# Side-chain chemistry at a minibinder interface with a MarR family regulator

The target, a MarR family transcriptional regulator from Halobacteriales, posed a problem of mixed chemistry. Its site spanned helices and loops where nonpolar side chains lay among charged ones and exposed backbone. A binder had to cover the nonpolar surface without stranding the polar groups.

Target sequence: MSANSKRSDWDSVESLDWMLSVDDRLLTYFGKHGPGLCPEAAGMLGLHVSFAEKRCETLCDHGFLRKCNTRYHLTDIGQQYLDTDE

Starting 94-residue minibinder: NSNRKVLLSVYEDGKLVKEKEISLKEAIEIAKEVISKAKGGLIILVQPPEPDYDKGYIPSVAKIRVRHNGNSYSVFIFRDENGEIVIIYILLEQ

Predicted complex (target, then binder):
């Protein structure tokens, strides 16, 4: 059994090939610290703010984050992803 | 080193209010002035002008706590593997 088989619970053949390792760090950040600003996450994670914004927008497009009044919120889908990520 | 170009970004209450590509020396002076006038939530980032190395970048972090006029600030300095400053992050704490 490989680590890849642990993602079968996600029920998507389309998989998460688009994800970067930094995306896990961003989702973890918002899960741990609650809703927050992207420049805040960028500063705490040591990321360039322009790159972090592009990743946050991509995570929103895929339903892992939701943007409300300039703050990013971890969605139920994003939380479920983190709960199954190893 | 102090003459190298950086991107200064200033956020007040979550809104971008200043963004300039300027020398590191000038960015530090502007940051000092912004901090002296700050009344609320403040985020200051001093970073390279362009993001071009995110996947291979492993920052090292130094945290410096500064008190000024009764306010407490956290200053985070990120360095690359060559010791060059890549990011300076300043957080006004209440």
């Amino acid at each position: 059994m490989s680590a890849n088989s642990k993602r079968s619970d996600w029920d998507s053949v389309e998989s998460l090939d688009w994800m970067l390792s930094v995306d896990d760090r961003l989702l973890t950040y918002f899960g741990k610290h609650g809703p927050g600003l992207c420049p805040e996450a960028a500063g705490m994670l040591g990321l360039h703010v322009s790159f972090a914004e592009k990743r946050c927008e991509t995570l929103c497009d895929h339903g892992f984050l939701r943007k409300c009044n300039t703050r990013y919120h971890l969605t139920d889908i994003g939380q479920q992803y983190l709960d199954t990520d190893e | 080193n102090s003459n190298r170009k950086v991107l200064l970004s200033v956020y007040e209450d979550g809104k971008l209010v200043k963004e300039k590509e300027i020398s590191l020396k000038e960015a530090i002076e502007i940051a000092k002035e912004v901090i002296s006038k700050a009344k609320g939530g403040l985020i200051i980032l001093v970073q390279p002008p362009e993001p071009d190395y995110d996947k291979g970048y492993i920052p090292s972090v130094a945290k410096i706590r500064v008190r000024h006029n009764g306010n407490s600030y956290s200053v985070f300095i990120f360095r690359d593997e060559n010791g060059e400053i890549v990011i300076i992050y300043i957080l006004l704490e209440q």

No assay was performed, and all structures and effects on binding were model predictions. Each design added mutations to the incumbent, the best binder so far, and was compared with it.

## The surface around target P39 and H48

With Q to L at position 47 and P to N at position 48, the binder was predicted to bind far worse. Binder Q47, on strand 3, had hydrogen-bonded to the backbone of target L47 and V49, and the backbone of binder P48 to target H48. No reliable pose emerged. Leucine cannot replace an amide's hydrogen bonds, although either mutation could have been responsible.

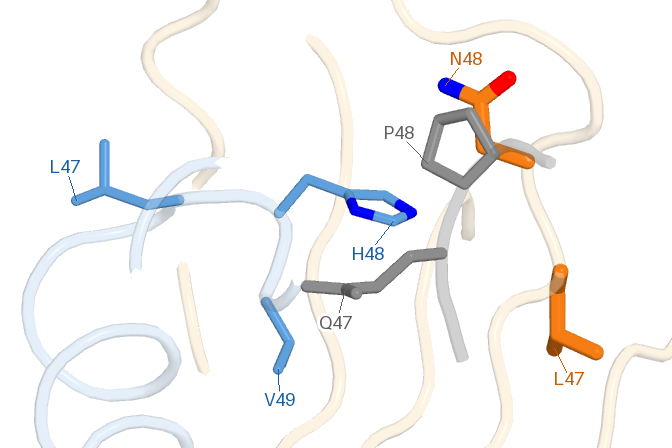
Q47L and P48N beside target L47, H48 and V49, with old side chains gray, new ones orange and target residues blue. These views use one predicted model apiece and draw its polar contacts as dashes; a bond that most other predictions lack is treated as absent in the text.

Substituting Y to R at position 11 greatly reduced predicted affinity. The tyrosine, on strand 1, had rested against target P39, and the mutant could not be placed with confidence. A flexible, charged side chain was probably a poor substitute for an aromatic face against proline.

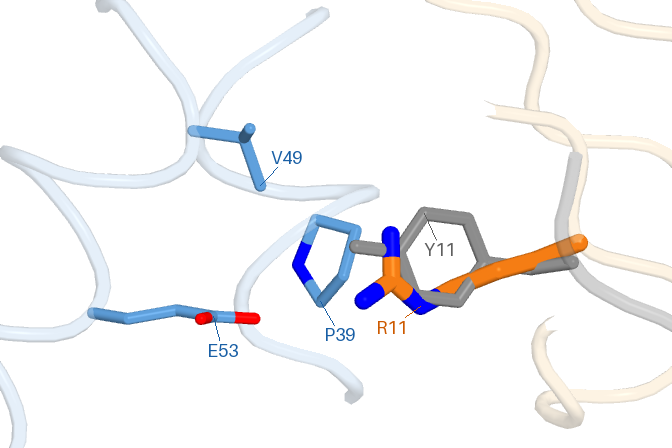
Y11R with target P39, V49 and E53.

The effect of L to N at position 45 with D to I at position 54 was weaker modelled engagement. Binder L45, on strand 3, had covered target P39 and V49, whereas loop residue D54 had no stable contact. The pose became uncertain, plausibly because a polar amide now faced a nonpolar patch, but the mutations were not separated.

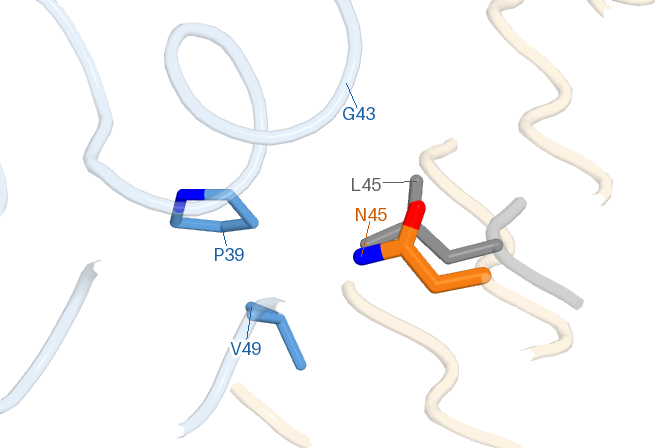
L45N with target P39, G43 and V49.

The design combining Y to L at position 11 and I to V at position 87 was predicted to be worse than the incumbent. Both mutations shrank contacting side chains, one facing target P39 and the other, on strand 6, facing target G46 and L47. Lost packing was a possible cause, though no dependable pose was available to show it.

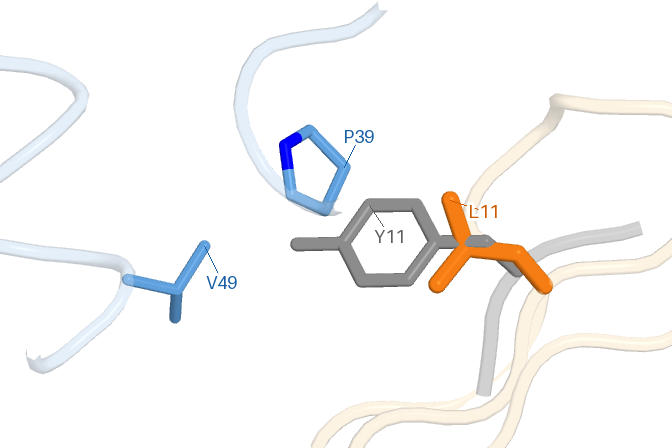
Y11L with target P39 and V49, the variant overlaid on the earlier design's pose.

With Q to R at position 47 alone, the binder was expected to bind far worse, and its placement was unresolved. Arginine can donate hydrogen bonds, but it is longer, charged and lacks glutamine's acceptor oxygen. The backbone of target L47 and V49 therefore seemed to need the amide's particular geometry.

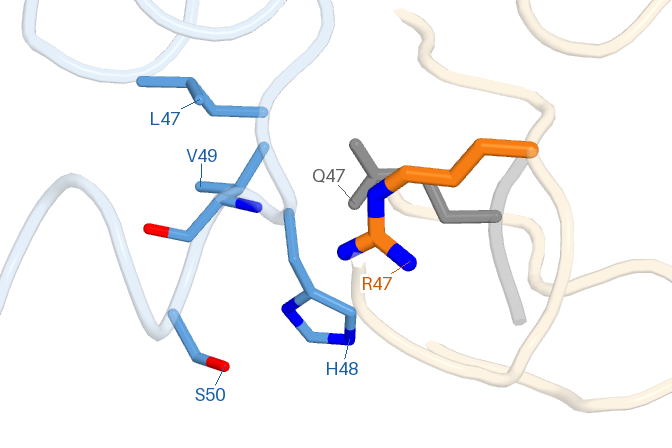
Q47R with target L47, H48, V49 and S50.

Substituting L to S at position 7 and P to I at position 48 reduced predicted affinity. Binder L7, on strand 1, had only grazed target H48, to which the P48 backbone was hydrogen-bonded. No convincing pose remained. Proline may have held that loop in a bonding conformation, although neither of its replacements was tested alone.

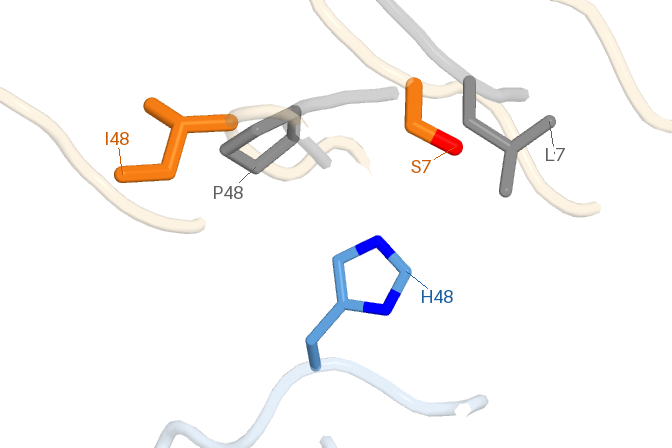
P48I and L7S with target H48.

## The region of target E40 to G46 and nearby loops

The effect of Y to F at position 89 was improved modelled engagement, and this design became the incumbent. On strand 6, phenylalanine kept the tyrosine's packing against target G43 and M44 and added E40. The hydroxyl had made no evident hydrogen bond, so removing it may have let the ring settle without burying an unpaired polar group.

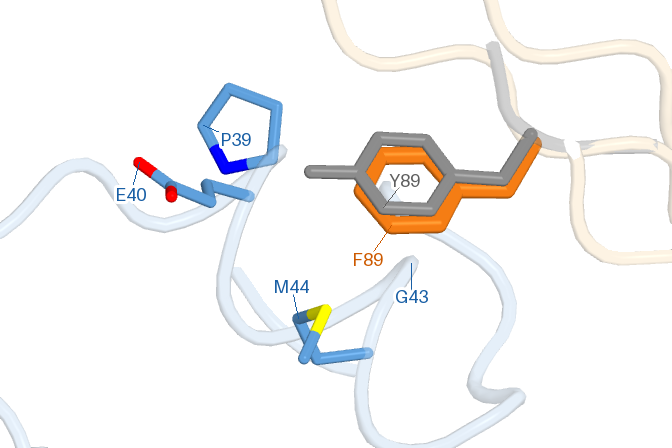
Y89F with target P39, E40, G43 and M44.

The design with P to Q at position 49 and L to R at position 91 was predicted to be worse than the incumbent. Binder position 49 still only brushed target H48. On strand 6, R91 retained the leucine's packing against target E40 and added a salt bridge to it. The cost of desolvating those charges, or of loosening the loop by removing proline, may have outweighed the pairing.

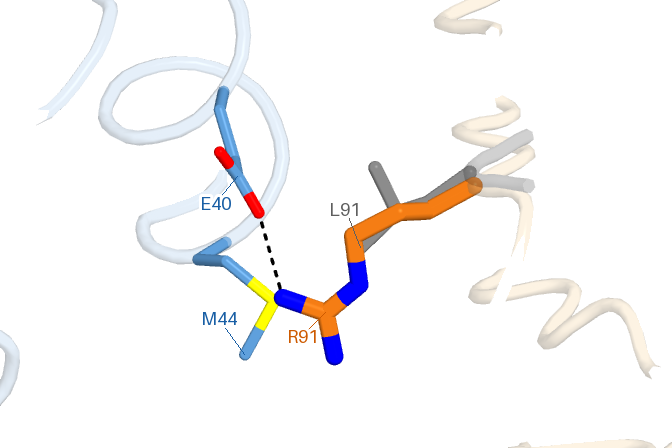
L91R with target E40 and M44.

With G to F at position 56 and F to Y at position 78, the binder was predicted to bind better, and both mutations were carried forward. In a binder loop, F56 turned glycine's marginal contacts into packing against target V22, R25, L45 and L47. On strand 5, Y78 stayed against target G46 and gained hydrogen bonds to the backbone of G43 and M44. Unlike the hydroxyl at position 89, this one had partners. Either mutation could have supplied the gain.

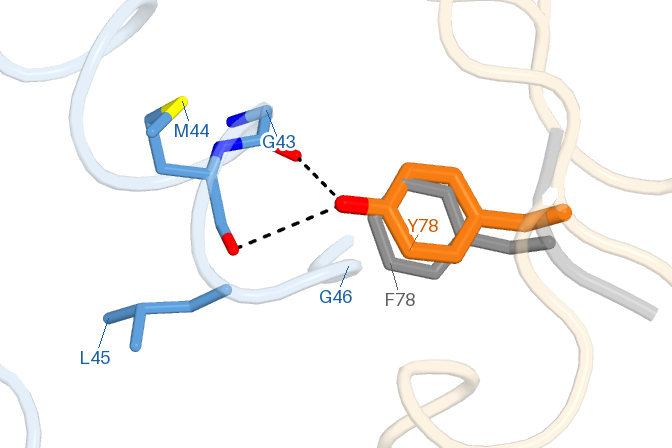
F78Y with target G43, M44, L45 and G46.

Substituting I to W at position 43 and E to K at position 50 sharply reduced predicted affinity. Binder I43, on strand 3, had fitted against target P39 and E40, while loop residue E50 had scarcely reached target H48. The mutant had no trustworthy pose. Crowding by the indole was plausible, but the charge reversal could also have contributed.

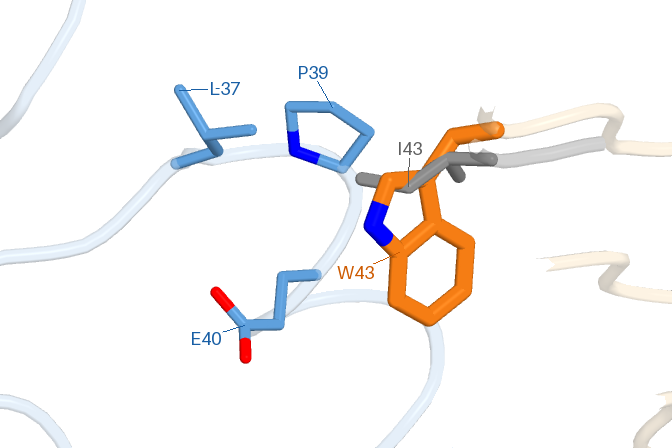
I43W with target L37, P39 and E40.

The effect of P to L at position 59 was weaker modelled engagement. Neither residue made lasting contact with the target, so contacts did not explain the result. Proline may have helped to shape this binder loop.

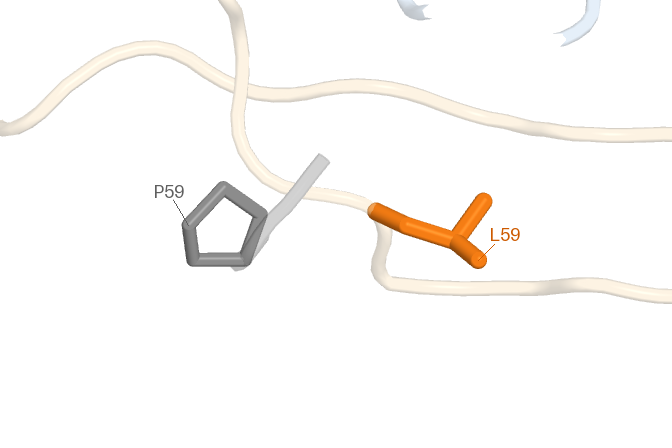
P59L, with the old binder overlaid on the new pose and no target residue close enough to draw.

## The edges of the interface

The design combining Y to W at position 11 and I to T at position 87 was predicted to be better and replaced the incumbent. Binder W11 kept target P39 and extended to V49, while T87 gave up what had become faint contact with target G46 and L47. Alongside the arginine and leucine designs, this suggested that position 11 suited a broad aromatic face, though tryptophan's contribution was not isolated.

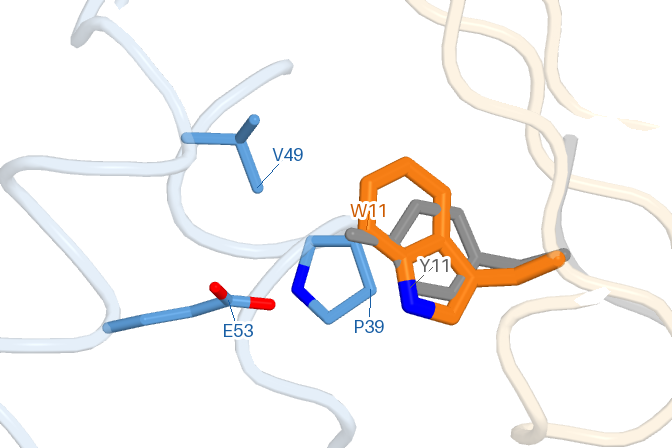
Y11W with target P39, V49 and E53.

With S to T at position 23, the binder was expected to bind about as well, and the incumbent stood. This strand 2 position had no persistent target contact with either residue. Elsewhere, binder E93 approached the like-charged target E40 and binder I43 lost target L37, with little apparent consequence.

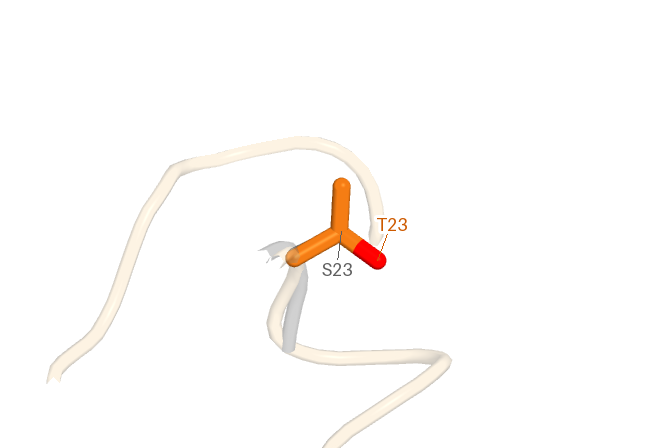
S23T, with no target residue close enough to draw.

Substituting S to Y at position 9 was roughly neutral for predicted affinity and was not retained. On strand 1, tyrosine packed against target V49, which serine had hardly reached, but binder I43 lost target L37. With binder W11 and L45 already covering V49, more packing there may have added little.

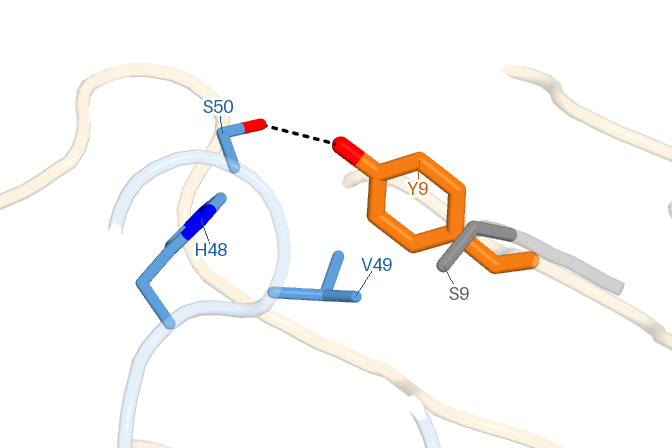
S9Y with target H48, V49 and S50.

The effect of S to L at position 74 was modelled engagement comparable to the incumbent, which stayed in place. From strand 5, leucine just reached target M44, where serine had no stable contact. Binder Y57 replaced F56 against target R25, and binder Y78 gained a hydrogen bond to the target G46 backbone, apparently without net benefit.

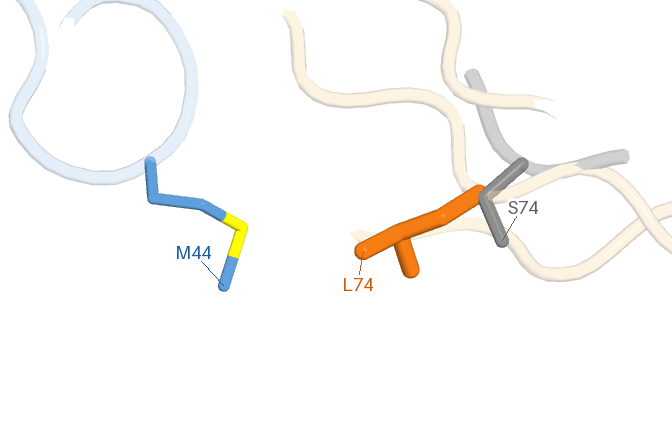
S74L with target M44.

The design with Y to W at position 53 was predicted to be about equivalent and was not adopted. In a binder loop, Y53 had packed against target F51 and hydrogen-bonded to target K54, whereas tryptophan only skimmed F51. Binder F56 also lost target V22, and binder E93 neared target E40. That these changes cost so little suggested the tyrosine's contacts were dispensable.

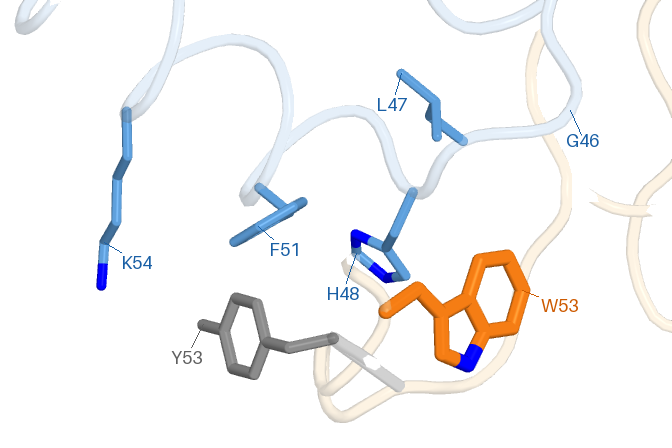
Y53W with target H48, F51 and K54.

With P to Y at position 49 and Y to F at position 53, the binder was predicted to bind worse. Y49 lost the proline's slight contact with target H48. F53 packed against target H48 and F51 but could not hydrogen-bond to K54, while binder I43 lost target L37 and F56 lost target V22. Tryptophan had shed the K54 bond harmlessly, so proline removal was the likelier cause, though it was never tested alone.

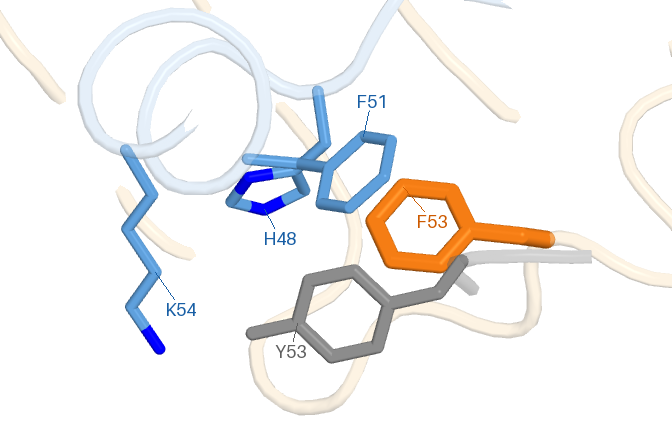
Y53F with target H48, F51 and K54.

## The resulting interface

The best design carried Y11W, G56F, F78Y, I87T and Y89F. It was predicted to bind far better than the starting binder, with a confidently modelled interface.

Its sequence: NSNRKVLLSVWEDGKLVKEKEISLKEAIEIAKEVISKAKGGLIILVQPPEPDYDKFYIPSVAKIRVRHNGNSYSVFIYRDENGEIVTIFILLEQ

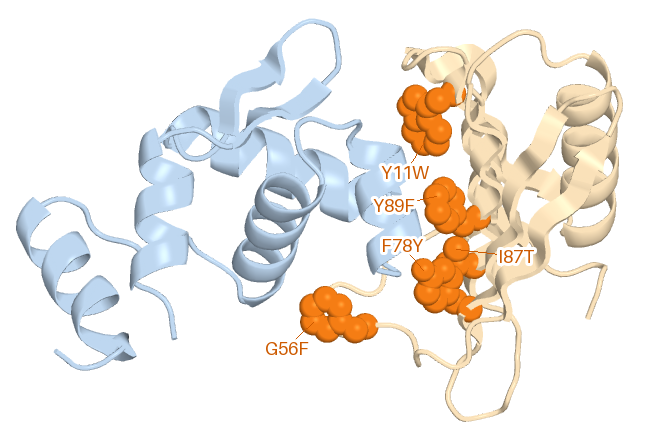
The final complex, with the target pale blue, the binder pale orange and side chains that differ from the start as orange spheres.

The predictions favored nonpolar cover over target P39 and V49, from a large aromatic at binder position 11 and leucine at 45, with isoleucine at 43 alongside. They favored phenylalanine at 89 against target E40, G43 and M44, flanked by binder F76 and L91. Polar groups fitted where they met target backbone, as with glutamine at 47 and tyrosine at 78, the latter introduced together with phenylalanine at 56 against target V22, R25 and L47. Positions 9, 23, 53 and 74 tolerated the mutations tried.

The predictions argued against arginine at 11 or 47 and against replacing proline at 59. Less certainly, because these mutations came in pairs, they disfavored leucine at 11 or 47, asparagine at 45, tryptophan at 43, arginine at 91 despite its salt bridge, and loss of the loop prolines at 48 and 49.